Researcher: A phenylalanine in a loop, with charged helices nearby, marks this site on HpaR, the homoprotocatechuate degradation operon regulator from Gammaproteobacteria.

The target sequence is: MEANQIEKLSEATERPQPPATRRALPMALLQARESVMSRFRPVLHEHGITEQQWRVMRVLSENDVLTAMAISEQANIFASSLSRILKTLEKHGLVVRLKSVDDARLTLIRLTEEGHDIIDQIAPESLSIYAKLEEELGGGERIELLISMLNELTELHHK

The starting minibinder, 64 residues long, is: MHPLAKEFLRLLRAGEYEEAQAVFEQYEEEVMSNNGDLTKEEIAEYDDVYSLYEQMYLEHFAPQ

In silico complex, binder last:
């Protein structure tokens, strides 16, 4: 329903049309990501966490401290949403704000021990889901090829 | 269903994307203010609504 409305608006511009949605790369990537994430959400929800909160926590777990801008970029989360998410995570003791040594007006964000504990609790179920996805896609070589192509696509704009 | 989530979906279906964006931001503010008191169903609803918002944003607000 909602996807159909979005497609209709694009077509109503009366311009040469891009490929159909299933072959348009941005939408194909978004839909593939949604399919993958739909497997993980039930696990996250059992731990009281939204997917967006999880994205933030994962990025912070992989980087000691980050600014909000860096989190927004690395987790692919809208800045307005991130501002709200960080307030909630801080309220629940999952992140802390720190002042930068180099610039006292710059705020850095770090995952707390409690935040790491939640990631550790989810990790076994996450690995099981990934293993099943890998099997369904035809094995580790196919997933590694897919990831390699996605990484190559991501790096094209950094040259 | 949360009333703001319902309104967001109505506006999205009607093609009222600027209004839908504003309603989504109000909805998200309420969800994030109350996250510790939400049921699993309410958390799942937020993730579904956020996903639809991402799709709308890509199609209508993001640079093509």
């Amino acid at each position: 329903m909602e996807a159909n409305q979005i497609e209709k608006l694009s077509e109503a511009t009366e311009r040469p049309q891009p490929p159909a949605t299933r072959r348009a790369l941005p939408m194909a990537l978004l839909q593939a990501r949604e399919s993958v994430m739909s497997r993980f959400r039930p696990v996250l929800h059992e731990h009281g966490i939204t997917e967006q909160q999880w994205r933030v926590m994962r990025v912070l777990s992989e980087n000691d401290v980050l600014t909000a801008m860096a989190i927004s970029e690395q987790a692919n989360i809208f800045a307005s949403s991130l501002s709200r998410i960080l307030k909630t995570l801080e309220k629940h003791g999952l992140v802390v704000r720190l002042k930068s040594v180099d610039d006292a007006r710059l705020t850095l964000i770090r995952l707390t021990e409690e935040g790491h504990d939640i990631i550790d609790q989810i990790a076994p179920e996450s690995l099981s889901i990934y293993a099943k996805l890998e099997e369904e896609l035809g094995g580790g070589e196919r997933i590694e090829l897919l990831i390699s192509m996605l990484n190559e696509l991501t790096e094209l704009h950094h040259k | 269903m949360h009333p703001l989530a319902k309104e967001f979906l109505r506006l999205l279906r009607a093609g009222e994307y600027e209004e839908a964006q504003a309603v989504f931001e109000q909805y998200e503010e309420e969800v994030m203010s109350n996250n510790g008191d939400l049921t699993k169903e309410e958390i799942a609803e937020y993730d579904d609504v956020y996903s639809l918002y991402e799709q709308m944003y890509l199609e209508h607000f993001a640079p093509q």

Modeller: Every structure and binding outcome here comes from computation rather than experiment. Each step alters the template, meaning the best design so far. Substitutions are always in the binder, and the residues they contact belong to the target.

Researcher: In helix 3, I43 rests against the target's H45, G48 and T50. What does I43M do?

Modeller: It is predicted to be advantageous and enters the template. M43 keeps those partners and adds I49, probably because a longer, flexible side chain follows the target loop more closely. The binder's Y46 also gains Q52, while Y50 reaches S81 and hydrogen-bonds to the F78 backbone.

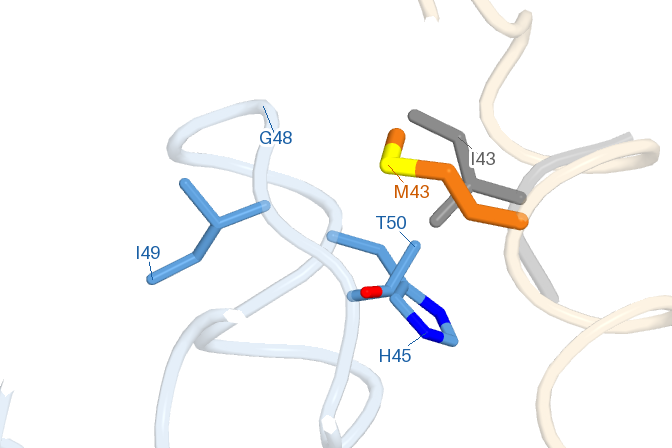
I43M beside H45, G48, I49 and T50, with the old side chain gray, the new one orange and target residues blue. The close-ups each come from a single predicted structure, whose polar contacts are dashed; the discussion ignores those that don't recur across predictions.

Researcher: What about V31L, M43I, S51D and L58Y? V31 has no stable partner, M43 lines that loop, S51 hydrogen-bonds to E34, and L58 touches P26, M27 and L30.

Modeller: The variant is predicted to bind worse. I43 loses I49, Y58 only grazes N76, and L31 stays unengaged. D51 pairs with R33 but sits near negatively charged E34, which may offset the attraction.

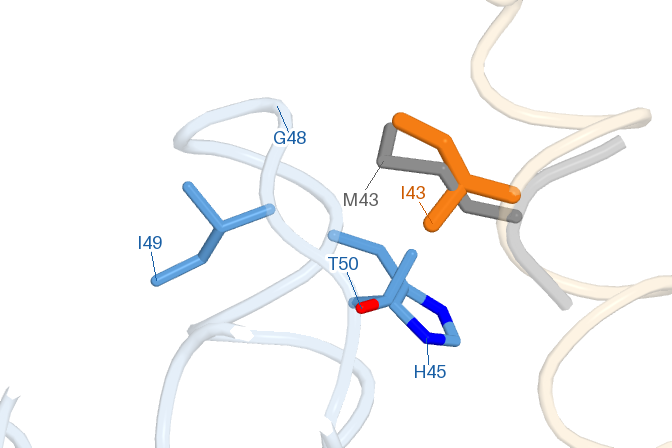
M43I beside target H45, G48, I49 and T50.

Researcher: E54 forms salt bridges with R33 and R55 and leans on F78. How does E54K fare?

Modeller: It is predicted to be severely damaging, with no reliable binding arrangement. Lysine puts a positive charge beside the target's arginines, presumably turning attraction into repulsion.

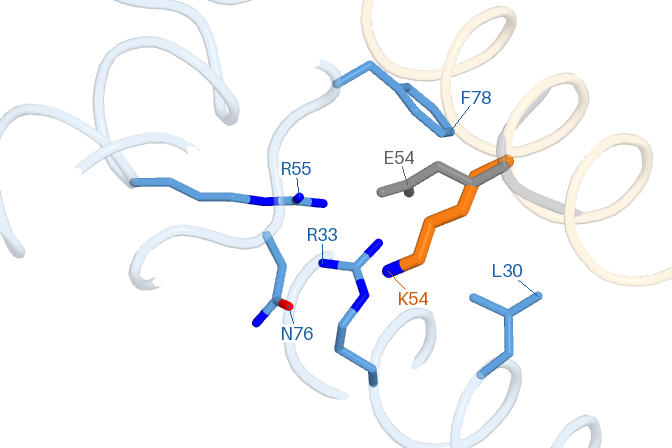
E54K overlaid on the earlier pose, near target R33, R55 and F78.

Researcher: And just M43I with L58Y, at the loop contact and the P26, M27 and L30 patch?

Modeller: That pair is predicted to bind worse. Y58 retains only L30, I43 gives up I49, and the binder's Y50 loses its hydrogen bond. The reversion probably contributes, given the first step, so the tyrosine's own effect is unclear.

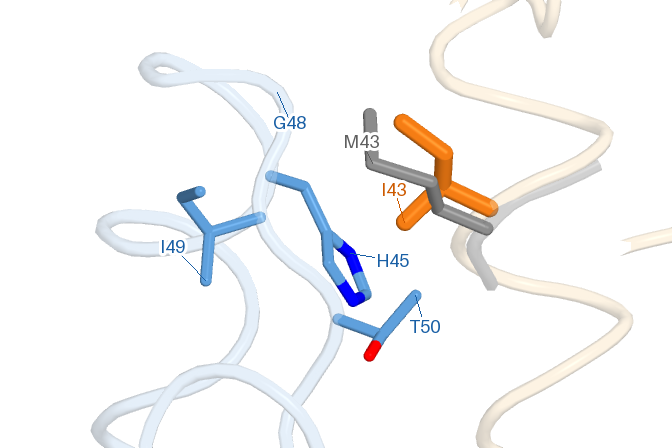
M43I against target H45, G48, I49 and T50.

Researcher: Take E25K, E28D, Y50V and E59R. In helix 2, E25 and E28 pair with R84 and hydrogen-bond to S80 and S81, respectively. Y50 meets Q52, F78 and S81, and E59 touches M27.

Modeller: Together they are predicted to be very damaging. K25 disengages, D28 keeps only its salt bridge, V50 keeps only Q52, and R59 still touches M27. Less negative charge around R84 and less bulk at position 50 could both matter.

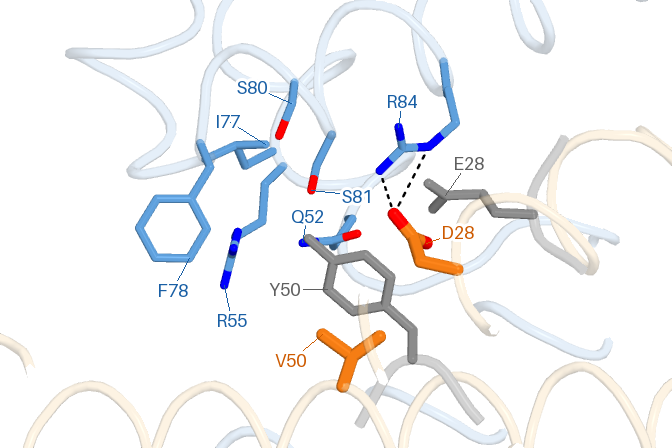
Y50V and E28D near target Q52, F78, S81 and R84.

Researcher: What of K6R, M43I, L58F and F61L? K6 and F61 lack lasting contacts, while M43 and L58 occupy their usual patches.

Modeller: This design is predicted to bind worse. R6 and L61 remain unengaged, and F58 leaves its patch, merely brushing F78. Again I43 misses I49 and Y50 loses its hydrogen bond, suggesting a looser fit.

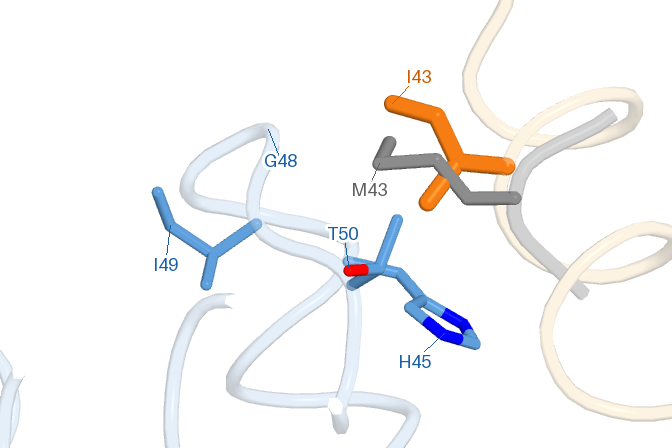
M43I next to target H45, G48, I49 and T50.

Researcher: S51 hydrogen-bonds to E34. What happens with S51T?

Modeller: It is predicted to be tolerated, with essentially no change, so the template keeps serine. T51 bonds to R41 instead, plausibly an even trade, and the binder's E59 slips off M27.

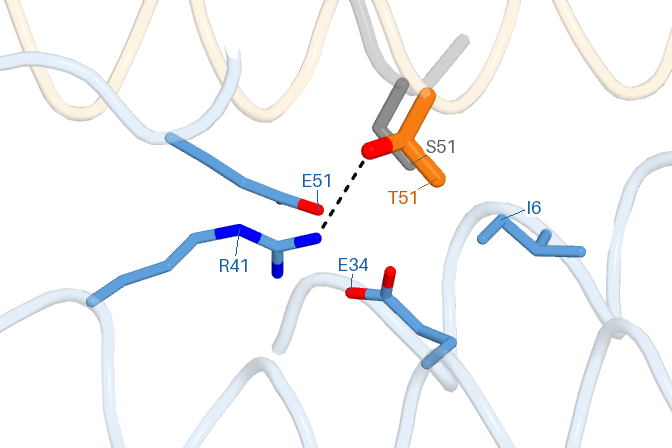
S51T among target E34, R41 and E51.

Researcher: How about E25A with E28D, where the glutamates engage S80, S81 and R84?

Modeller: The pair is predicted to bind far worse. D28 still bonds to S81 and R84, but A25 hardly reaches R84. The binder also loses E29's salt bridge and Y50's hydrogen bond. This patch seems to reward charge and reach, though the two substitutions cannot be separated.

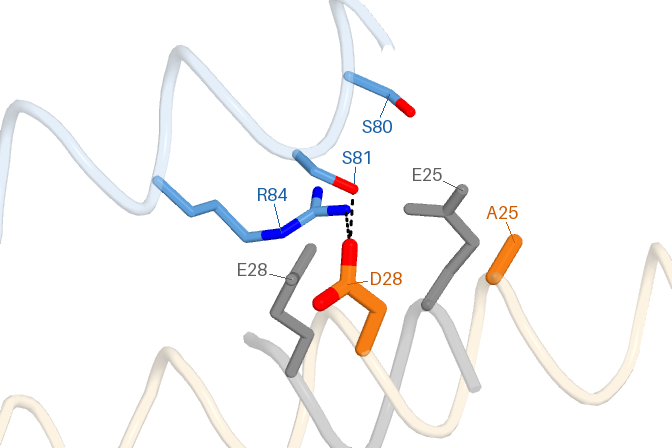
E28D and E25A facing target S80, S81 and R84.

Researcher: Consider E28D, M43G, A44I and S51L. E28 holds S81 and R84, M43 lines the loop, A44 skims H45, and S51 bonds to E34.

Modeller: The set is predicted to be highly damaging, and no trustworthy complex emerges. Glycine removes a packing side chain and may weaken the helix, while leucine lacks serine's hydroxyl, but no single cause is established.

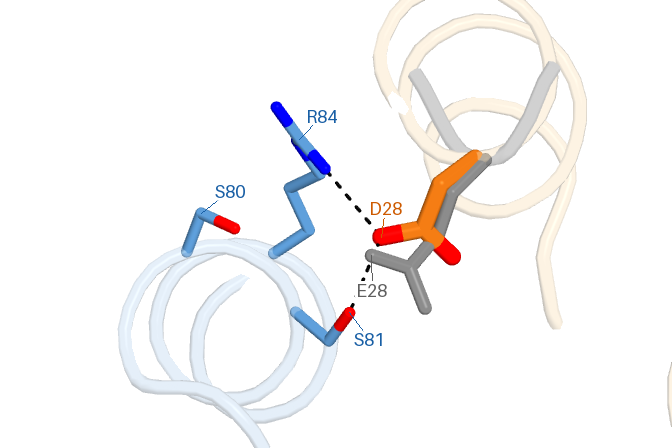
E28D with target S80, S81 and R84.

Researcher: L38, in a binder loop, lightly touches T50, as A44 does H45. What do L38Y and A44Q give?

Modeller: They are predicted to be damaging. Y38 finds no stable partner, while Q44 settles against H45. These contacts do not clearly explain the decline.

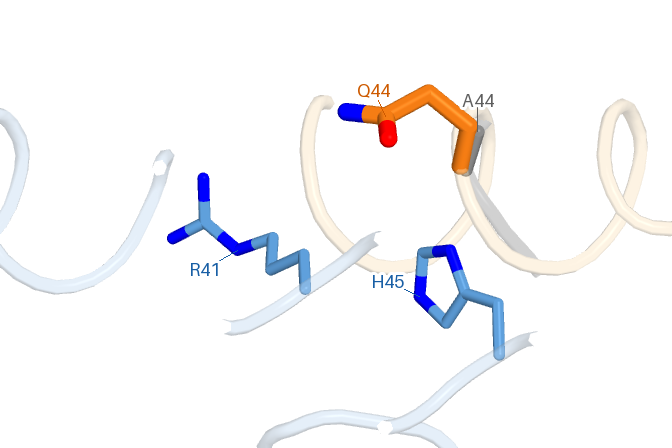
A44Q near target R41 and H45.

Researcher: And F24M, E25Q, E28Y and E29D? F24 grazes S81, and the glutamates all pair with R84.

Modeller: That variant is predicted to bind much worse and has no dependable placement. Two acids disappear and another shortens, probably leaving the target's R84 poorly matched.

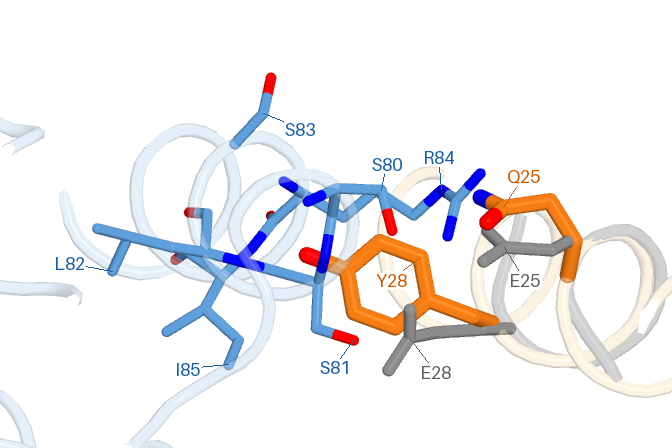
E28Y and E25Q overlaid on the earlier pose, near target S80, S81 and R84.

Researcher: What follows from E25Q, E29M, Y50P and Y57T? Both glutamates pair with R84, and both tyrosines lie against F78.

Modeller: The combination is predicted to be severely damaging, leaving the binding geometry uncertain. Besides the lost charges and rings, proline may distort helix 3, since it cannot donate a backbone hydrogen bond.

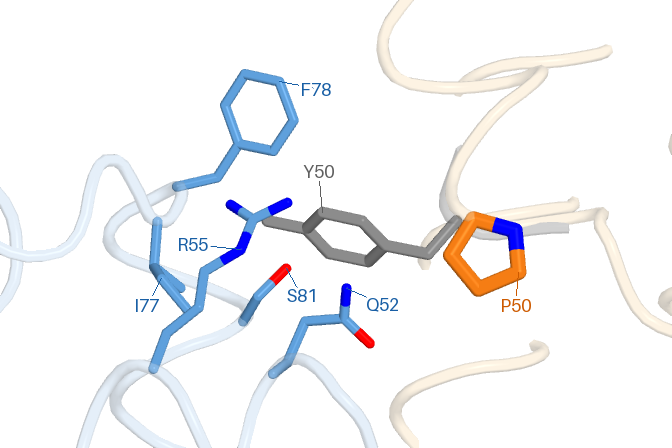
Y50P overlaid on the earlier pose, near target Q52, F78 and S81.

Researcher: E29 pairs with R84, and E54 with R33 and R55. What about E29F and E54Y?

Modeller: This pair is predicted to bind far worse. F29 lies against R84 and Y54 against F78, but their salt bridges are gone. Aromatic packing apparently cannot replace the charge pairing.

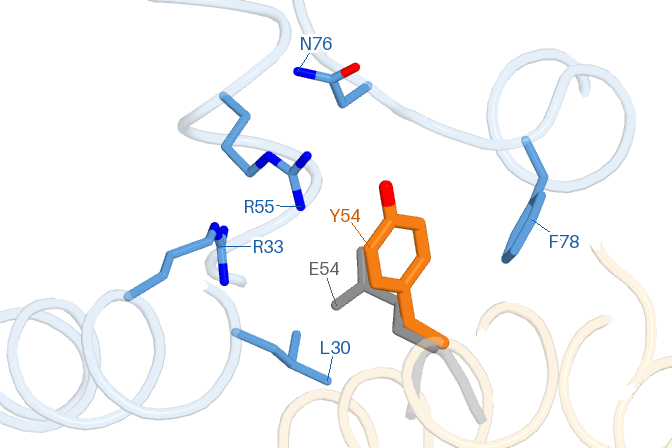
E54Y among target R33, R55 and F78.

Researcher: How do E28W and E59D fare, given that E28 holds S81 and R84, and E59 touches M27?

Modeller: They are predicted to be very damaging. The binder adopts a different pose, with W28 just brushing E34 and D59 unengaged. A bulky, neutral ring may be incompatible with the original polar site.

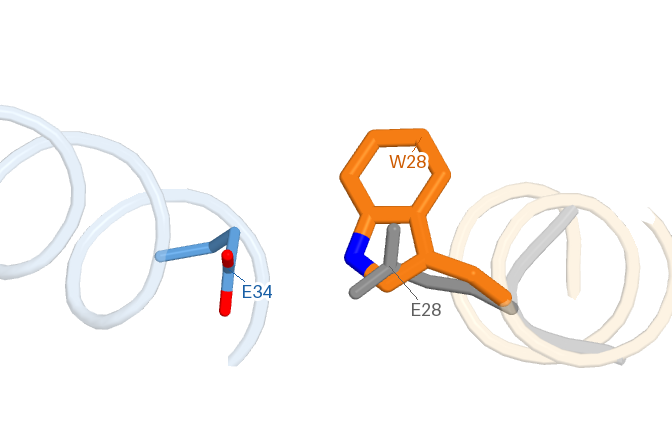
E28W near target E34, with the old binder overlaid on the new pose.

Researcher: Take M32R, Y46D, D47E and E59Q. M32 touches R84, Y46 meets T50 and Q52, D47 hydrogen-bonds to H45 and the E51 backbone, and E59 touches M27.

Modeller: The design is predicted to bind worse. Its pose shifts: R32 bonds to S80 and K87, D46 pairs with R84, E47 adds a salt bridge to R41, and Q59 keeps M27. However, E29 loses its bridge to R84 and M43 leaves H45, so the new bonds may not repay the displacement.

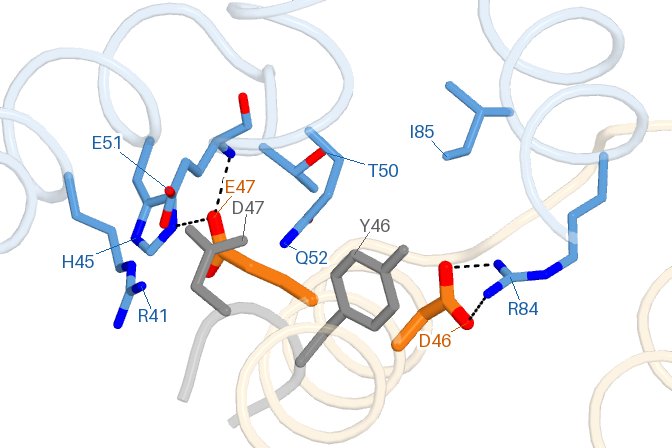
D47E and Y46D near target R41, H45, T50 and R84.

Researcher: And E29L with E59Y, at the R84 salt bridge and the M27 contact?

Modeller: These are predicted to be damaging. L29 scarcely reaches R84, and Y59 adds L30 while the binder's L58 loses it. The missing salt bridge is a plausible cause.

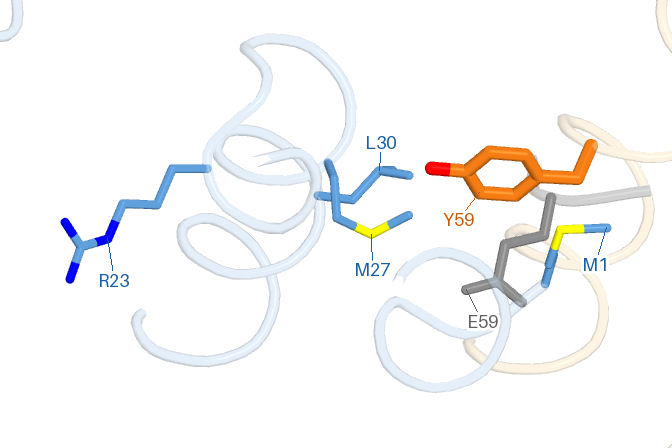
E59Y beside target M27 and L30.

Researcher: What about Q21F, S51T, Y53A and Y57N? Q21 has no stable partner, S51 bonds to E34, and both tyrosines touch F78.

Modeller: This variant is predicted to bind better and becomes the template. The binder's F21 and F24 now pack against F78, N57 keeps that contact, and A53 nearly loses it. T51 bonds to R41. Since S51T alone is neutral, repacking around F78 is the likelier reason, with smaller side chains perhaps making room for the helix 2 rings.

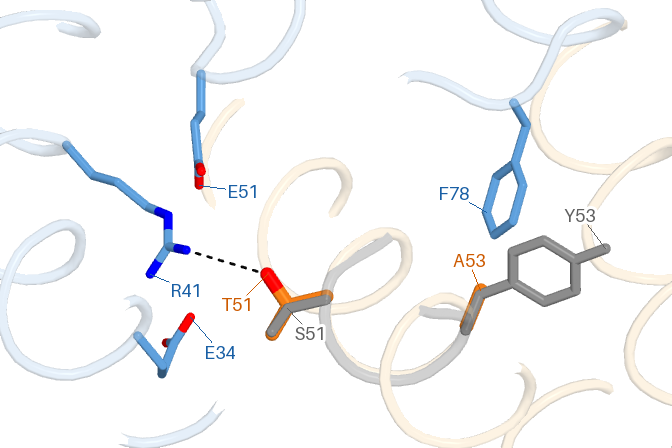
S51T and Y53A with target E34, R41, E51 and F78.

Researcher: E29 now only grazes R84, while Y50 still meets Q52, F78 and S81. What do E29G and Y50R do?

Modeller: They are predicted to be highly damaging, with no credible bound structure. Glycine may loosen helix 2, and arginine replaces a well-connected ring with positive charge near the target's R55.

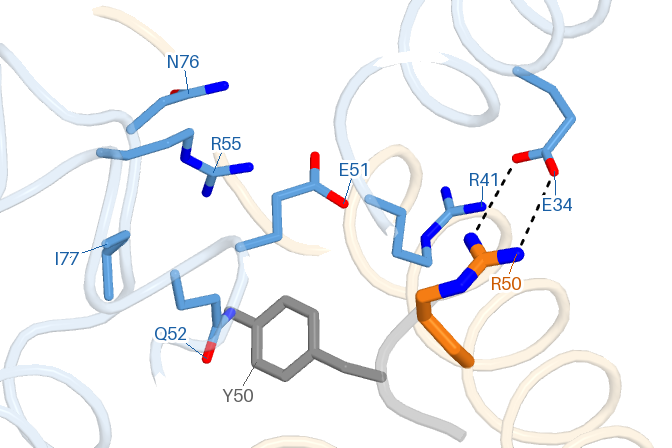
Y50R near target Q52, R55, N76 and I77.

Researcher: M32 rests on R84, and S33 has no lasting contact. How about M32L and S33V?

Modeller: The pair is predicted to be advantageous and joins the template. L32 keeps R84 and makes a backbone hydrogen bond to T88, V33 packs against R84 and K87, and the binder's G36 backbone bonds to H92. The nonpolar side chains probably suit the hydrocarbon stems of arginine and lysine.

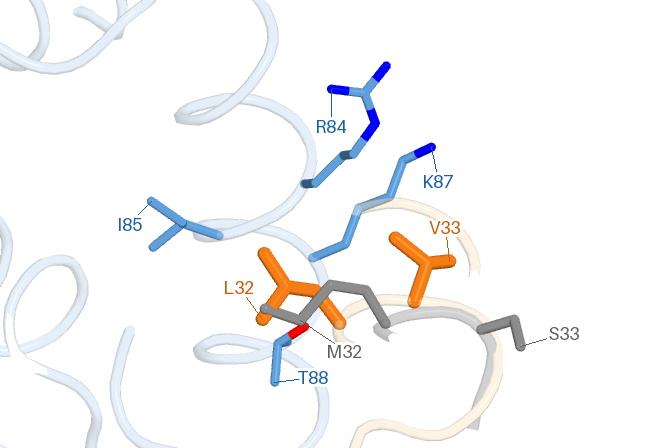
M32L and S33V beside target R84, K87 and T88.

Researcher: Which design is best overall?

Modeller: This latest template, carrying Q21F, M32L, S33V, I43M, S51T, Y53A and Y57N. It is predicted to bind far better than the start, with a confidently modelled interface.

Its sequence is: MHPLAKEFLRLLRAGEYEEAFAVFEQYEEEVLVNNGDLTKEEMAEYDDVYTLAEQMNLEHFAPQ

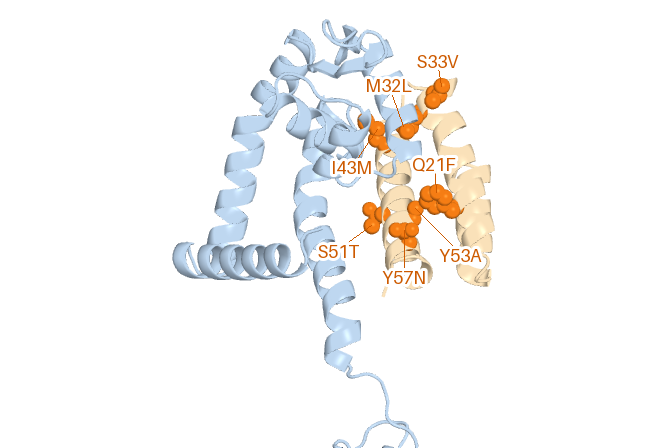
The final complex, with the target pale blue, the binder pale orange and side chains differing from the start as orange spheres.

Researcher: So what does this target want from a binder?

Modeller: The predictions favor glutamates at binder positions 25, 28 and 29, facing the target's S80, S81 and R84, and at 54, facing R55. Around the target's F78, they favor phenylalanines at 21 and 24 and a hydrogen-bonding tyrosine at 50, in combination with smaller residues at 53 and 57. Flexible methionine at 43 suits the loop around I49, alongside the retained Y46 and D47, and aliphatic residues at 32 and 33 suit the stems of R84 and K87.

They disfavor a positive charge at 54, and combinations that strip or shorten the acids facing R84, replace Y50, put aromatics at 28 or 58, or bring glycine or proline into the contacting helices. The preferences at 43 and 54 rest on single substitutions, while the others are inferred from grouped ones.